The binder covers a mostly helical surface of the gammaproteobacterial large ribosomal subunit protein uL22, where charged side chains lie among nonpolar ones. It is a nanobody, with three binding loops called CDR1, CDR2 and CDR3. All structures and effects on binding described here are computed, and none is measured.

Target sequence: MIICASAKNIRMSGQKIVPVLNVIRNMHVEKAVDILTFSGKKSAFLIMKLLKSVISNAEHNNGIDIDNLFVYRTYVTNGSSLKRFKVRAKGRSNRMLKRSCHIYIELKEKQ

Starting nanobody sequence: EVQLVESGGGVVQPGGSLRLSCVASRIIVRLNAMAWYRQTPGNQRDWLATIAAFGGTRYADSVKGRFTVSRDNAKNTVYLQMNSLRPEDTALYYCRDVDDDYWGQGTLVTVSS

Structure prediction before any mutation:
């Protein structure tokens, strides 16, 4: 069984997100949460909150044992950041390009 | 509304031990990261230890080897075992839910002869 969740319109570049997702890929969800807790990065905190919400949904809605869940797939897609940066009246954007992304996490139950 | 309640503080001699407890409401404790802090009058709160949702721990250098944080999820309780206590450990000790940013009201520990 695969449980999916996403966090959309995250105001952070995917390049900050991808390394953290790569660390947790294929980990049991318990270990992934603990590693993210101590990472100290803003991206890790966001990913941890998303991961905790999908774990809670799997346990609460589907009765899945957390001990059997692992991070199966993770990926990021670009949001509409370039289109949102069109023309500010006073020149370039205050944050150069205001990037956004969508984060996807898929958990899989091991039987 | 749910709260964090610390207990186990008291007066102890140098070299002694105490075990602090922090009980959380069943509703609010969802295996969040939990931490212990302490504060002396006129100073900011100092971080002591953090325990992650599934048991990983980190300690401040000042207490590493003397203090142990643990949790009992069945009782919604986090513990701080404090050994080899020193007079400079005298403080008000706080439990914090790190992920949702809740604080308890504190329990006083006094280390004096």

Numbering runs sequentially along each chain rather than following an antibody scheme. Residues belong to the nanobody unless marked as the target's. Each step mutates the parent, meaning the best design so far, and is judged against it.

Q: What do G56D and T57V do in CDR2?

A: They are predicted to be beneficial, and both are carried forward. D56 keeps glycine's backbone hydrogen bond to target D34, adds a salt bridge to target K31 and packs against target D34 and F38. A53 also gains a backbone hydrogen bond to target D34. Position 57 only grazes target F38 either way, so the aspartate probably matters more, despite sitting near the like charge of target D34.

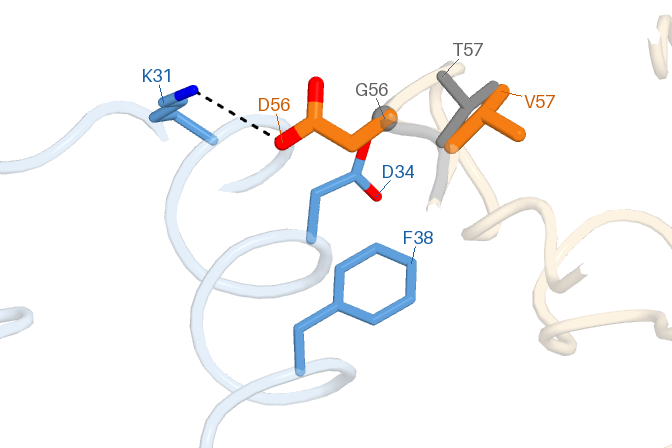
G56D and T57V beside target K31, D34 and F38, with old side chains gray, new ones orange and target residues blue. Throughout, dashed lines are the polar contacts of just the one model drawn; only those that persist from model to model count as bonds in the text.

Q: How do A52L and D56W in CDR2 fare with D99E in CDR3?

A: The set is predicted to be strongly deleterious, leaving no reliable binding pose. In the parent, A52 nestles against target D34, T37 and F38, where leucine may not fit. Tryptophan cannot replace the salt bridge to target K31, and glutamate lengthens the side chain that pairs with target K52.

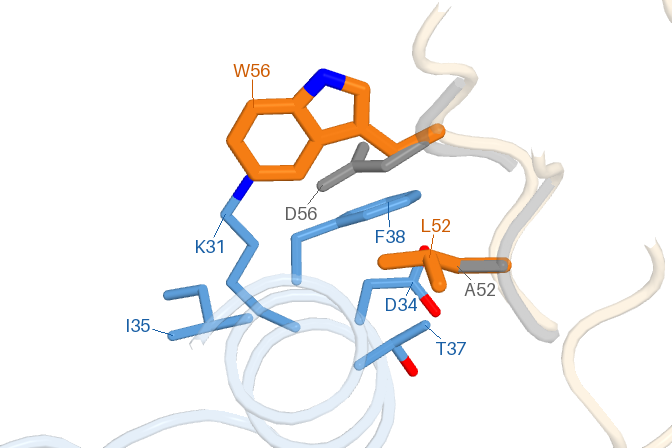
D56W and A52L overlaid on the parent's pose, with target K31, D34, T37 and F38.

Q: What if A52L accompanies N32Y in CDR1?

A: Again the prediction is strongly deleterious, and the placement is uncertain. Tyrosine replaces an asparagine that hydrogen-bonds to target K52. The recurrence of A52L suggests crowding at position 52, though it never appears alone.

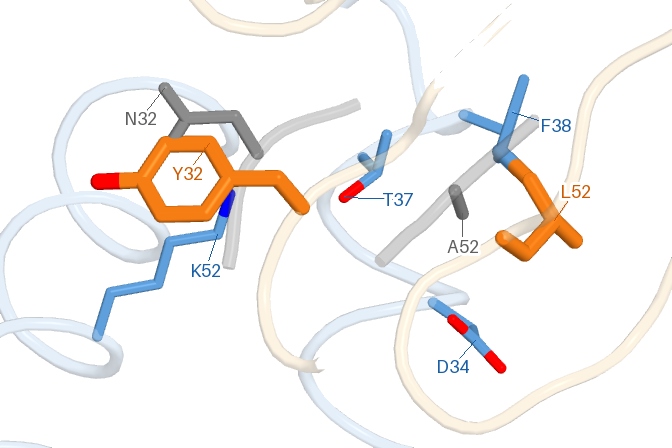
A52L and N32Y with target D34, T37, F38 and K52.

Q: What follows from F54Y and R58L in CDR2?

A: These mutations are predicted to be highly deleterious, with no dependable pose. The parent's F54 lies against target E30, V33, D34 and I66, and R58 rests on target F38. An added hydroxyl or a shorter side chain could disturb this packing.

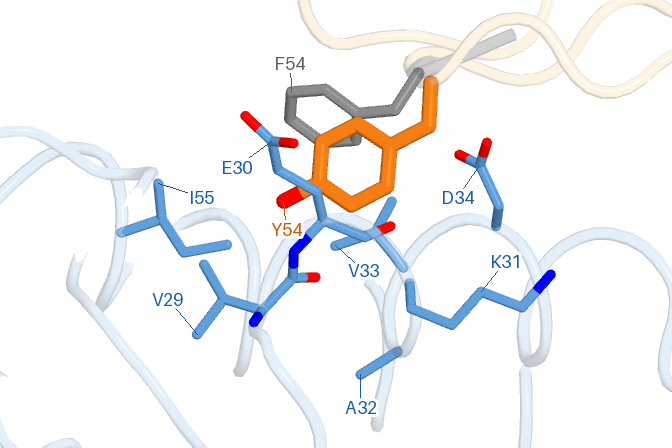
F54Y overlaid on the parent's pose, with target E30, V33, D34 and I55.

Q: How does L31F in CDR1 combine with D99N?

A: The combination is predicted to be deleterious. F31 retains leucine's backbone hydrogen bond to target K52. Uncharged N99, however, loses the salt bridge to that lysine and merely brushes target F45, M48 and K52, which likely explains the decline.

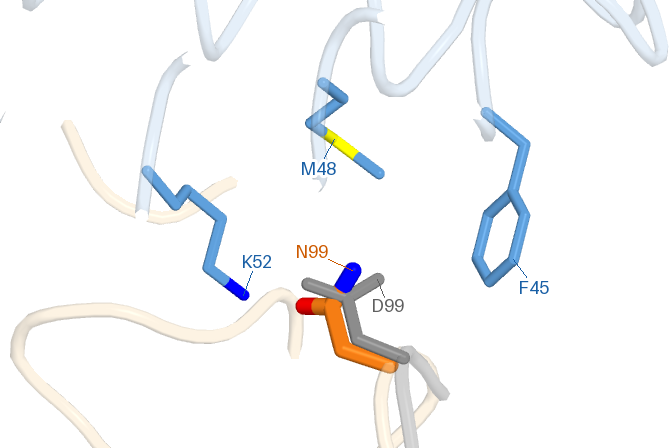
D99N with target F45, M48 and K52.

Q: What about F54L with D99G?

A: A strongly deleterious effect is predicted, and the binder finds no convincing position. Leucine offers less surface than the ring lying on target V33 and I66, while glycine has no side chain to pair with target K52.

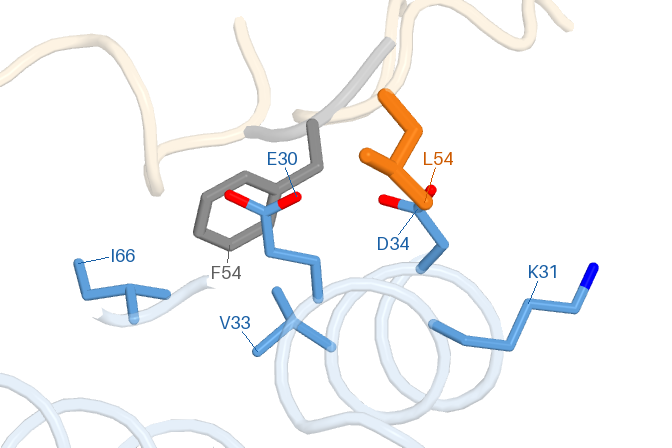
F54L with target E30, V33, D34 and I66.

Q: And F54L with A33P in CDR1?

A: This too is predicted to be strongly deleterious, without a trustworthy pose. A33 makes only slight contact with target T37, but proline restricts the backbone and could reshape the loop. Its effect cannot be separated from losing the ring at 54.

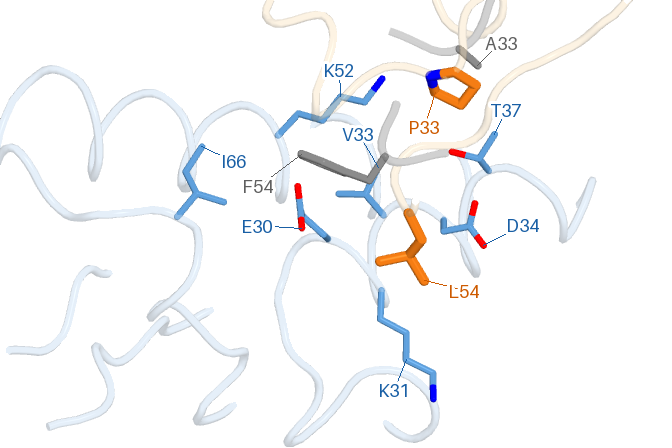
F54L and A33P with target E30, V33, D34, T37 and I66.

Q: What happens with G55D and R58Y in CDR2?

A: The pair is predicted to be highly deleterious, and the pose is unresolved. The backbone of G55 hydrogen-bonds to target D34, so aspartate here may both strain the loop and repel that residue. Tyrosine also changes the side chain resting on target F38.

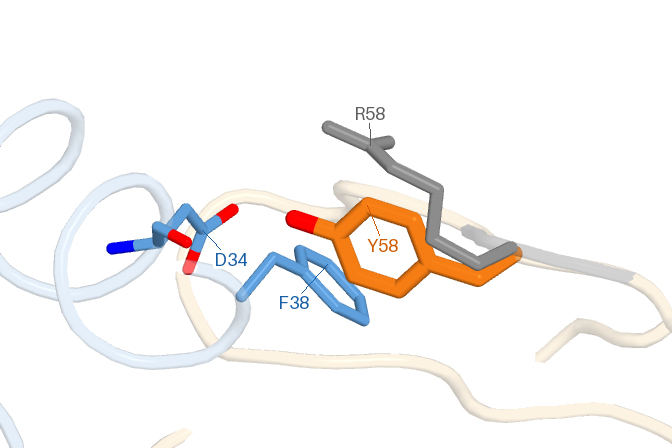
R58Y overlaid on the parent's pose, with target D34 and F38.

Q: How do A52S, D56F and D99M act together?

A: They are predicted to be deleterious. S52 keeps alanine's packing and adds a hydrogen bond to target D34, but F56 loses the salt bridge to target K31, and M99 trades the one to target K52 for packing on target M48 and K49. D100 takes over pairing with target K52, and L31 packs on target S56. These gains apparently fall short, as the backbone hydrogen bonds from L31, A53 and F54 also vanish.

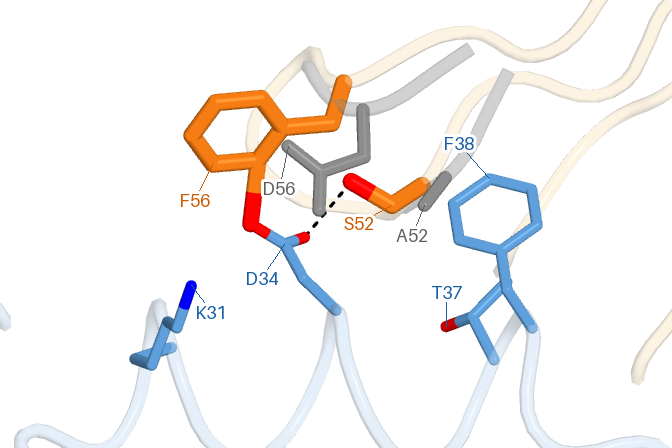
A52S and D56F with target K31, D34, T37 and F38.

Q: What do I28N, V29F and N32R do in CDR1?

A: The trio is predicted to be beneficial and joins the parent. Position 28 goes from no steady contact to grazing target S56, position 29 has none before or after, and R32 gives up asparagine's hydrogen bond to target K52 for a light touch. These contacts do not explain the gain.

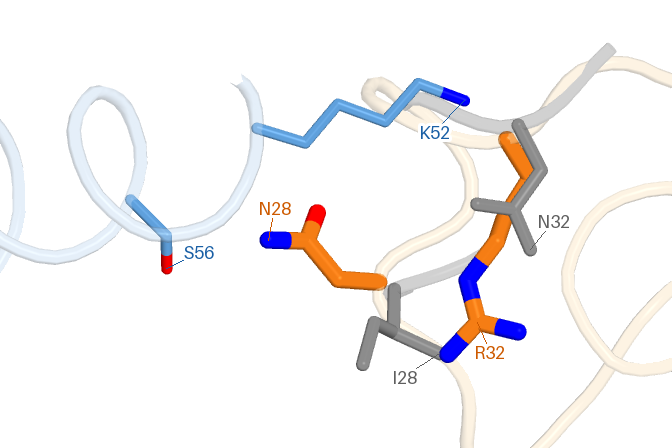
N32R and I28N with target K52 and S56.

Q: How does this parent respond to F54Y with V98S in CDR3?

A: The response is predicted to be deleterious. Y54 keeps the packing on target E30, V33 and D34 and the backbone hydrogen bond, but loses target I66, perhaps because a hydroxyl suits that nonpolar neighbor poorly. Position 98 skims target F45 before and after.

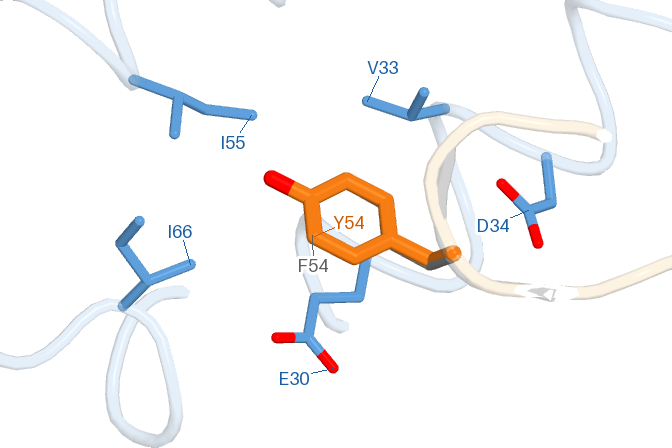
F54Y with target E30, V33, D34, I55 and I66.

Q: What comes of L31V and R58K?

A: These conservative mutations are predicted to be deleterious. The shorter V31 keeps its backbone hydrogen bond to target K52 but packs on that lysine instead of target S56, which now hydrogen-bonds to N28. K58 still rests on target F38. The contacts reveal no clear cause.

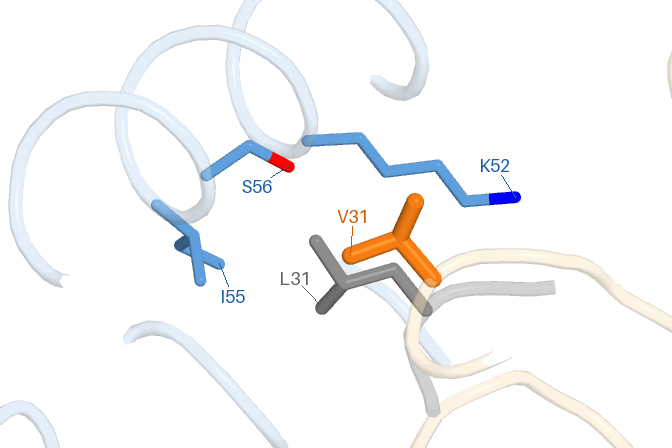
L31V with target K52, I55 and S56.

Q: What is the effect of R30Y in CDR1 with F54L and V98T?

A: It is predicted to be strongly deleterious. R30 forms a salt bridge with target E59 and packs on target I66; tyrosine keeps that packing but exchanges the bridge for a hydrogen bond and packing with target E30. L54 loses target V33 and I66, while T98 still grazes target F45. G55 and D56 lose their backbone hydrogen bonds to target D34, suggesting that CDR2 loosens.

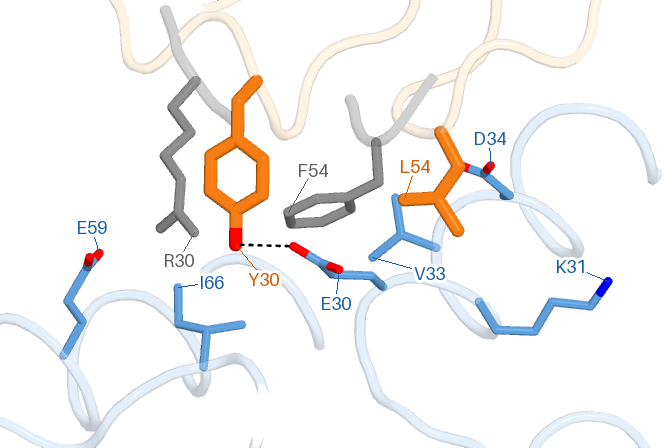
F54L and R30Y with target E30, V33, D34, E59 and I66.

Q: How do A33T, A52K and D99I fare?

A: They are predicted to be highly deleterious, yielding no credible pose. Threonine enlarges a residue that lightly touches target T37 and K52, and lysine may overfill the space at 52. Isoleucine removes the salt bridge from D99 to target K52.

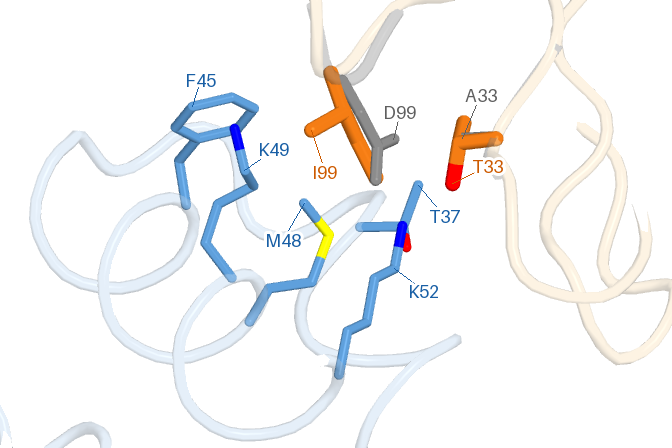
D99I and A33T overlaid on the parent's pose, with target T37, M48, K49 and K52.

Q: What about R32K with D99N?

A: A deleterious effect is predicted. K32 loses arginine's slight contact with target K52. N99 turns the salt bridge to that lysine into a hydrogen bond and drops the backbone hydrogen bond to target K49, while D100 loses its salt bridge to target K49. As with the earlier D99N, the charge seems to matter.

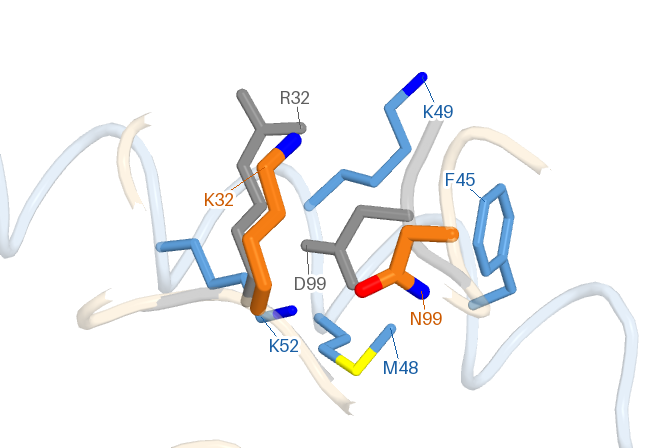
D99N and R32K with target F45, M48, K49 and K52.

Q: What do A33P, A52S and D99E do together?

A: They are predicted to be strongly deleterious, and no pose is well supported. Serine at 52 allowed a pose earlier, so suspicion falls more on proline near target T37, or on the longer acid facing target K52.

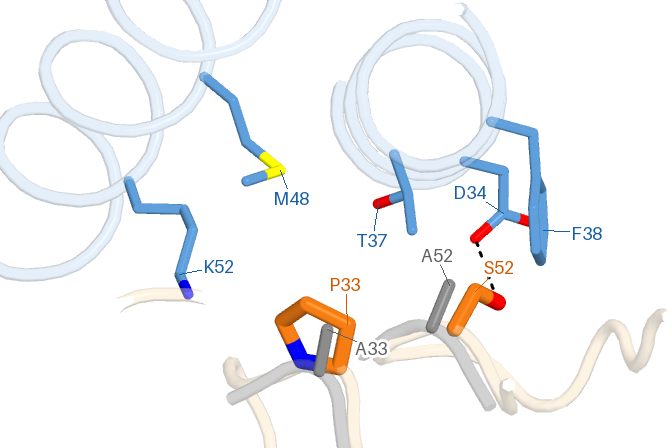
A52S and A33P with target D34, T37, F38 and K52.

Q: What results from R30V and R58V?

A: The result is predicted to be highly deleterious. V58 still packs on target F38, but V30 reaches neither target E59 nor I66, and F54 loses target I66 too. The long arginine at 30 may help hold this edge of the interface together.

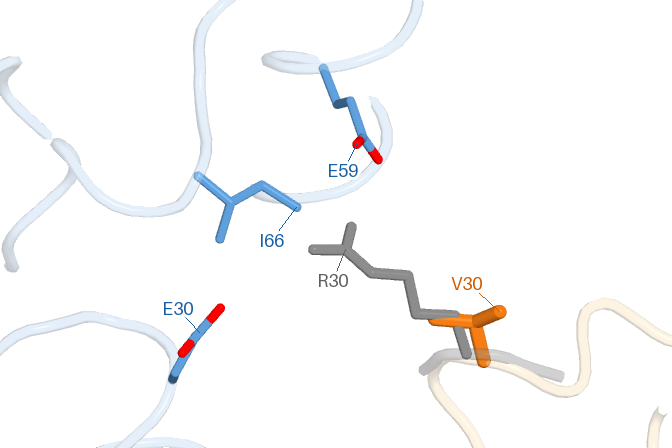
R30V with target E30, E59 and I66.

Q: How do R30W, L31M and F54H perform?

A: This set is predicted to be strongly deleterious, with the binder's placement in doubt. Tryptophan cannot form the salt bridge to target E59, methionine alters the side chain on target S56, and histidine brings polarity to target V33 and I66. Any of these could contribute.

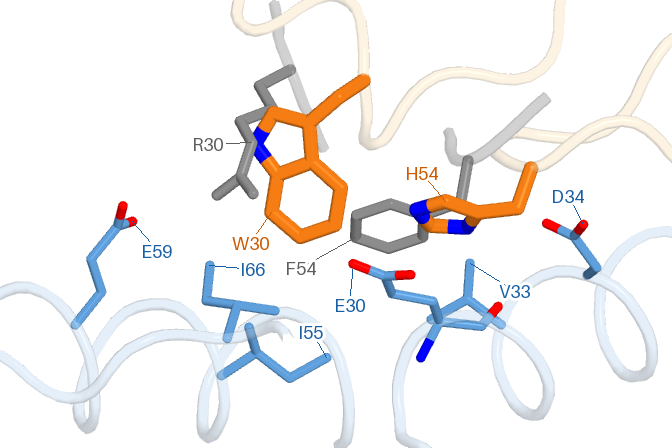
F54H and R30W with target E30, V33, D34, E59 and I66.

Q: What happens with A53L in CDR2 and D99A?

A: Together they are predicted to be strongly deleterious, leaving no reliable pose. Leucine adds bulk where the backbone hydrogen-bonds to target D34, and alanine removes the charge facing target K52.

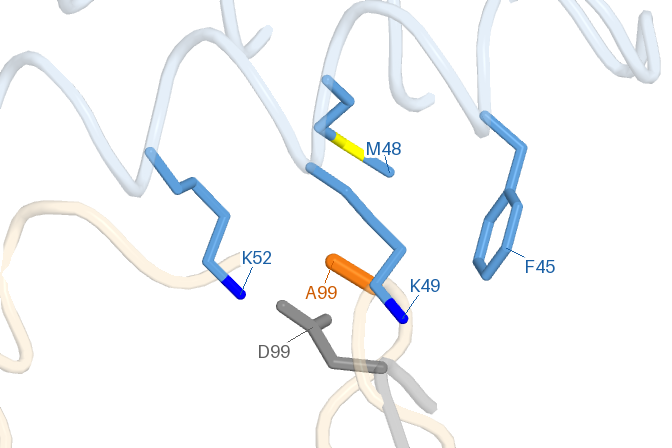
D99A with target F45, M48, K49 and K52.

The best design carries I28N, V29F, N32R, G56D and T57V. It is predicted to be far better than the start, with moderate confidence in the modelled interface.

Final nanobody sequence: EVQLVESGGGVVQPGGSLRLSCVASRINFRLRAMAWYRQTPGNQRDWLATIAAFGDVRYADSVKGRFTVSRDNAKNTVYLQMNSLRPEDTALYYCRDVDDDYWGQGTLVTVSS

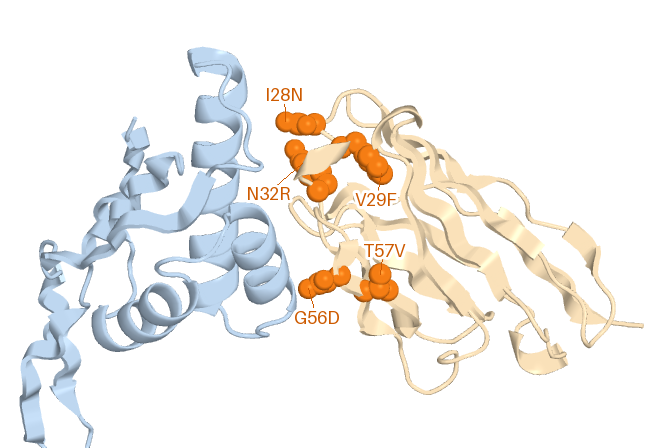
The final complex, with the target pale blue, the binder pale orange and side chains that differ from the start as orange spheres.

Because mutations always come in groups, preferences at single positions remain inferences. The predictions favor a CDR2 whose backbone at 53 to 56 hydrogen-bonds to target D34, with small residues at 52 and 53, glycine at 55 and phenylalanine at 54 covering target V33 and I66. T50 and R58 rest on target F38, and L31 on target S56. Complementary charges surround this core: R30 for target E59, D56 for target K31, D99 for target K52 and D100 for target K49. The predictions argue against bulk at 52, proline at 33, smaller or more polar replacements for F54, and giving up these salt bridges.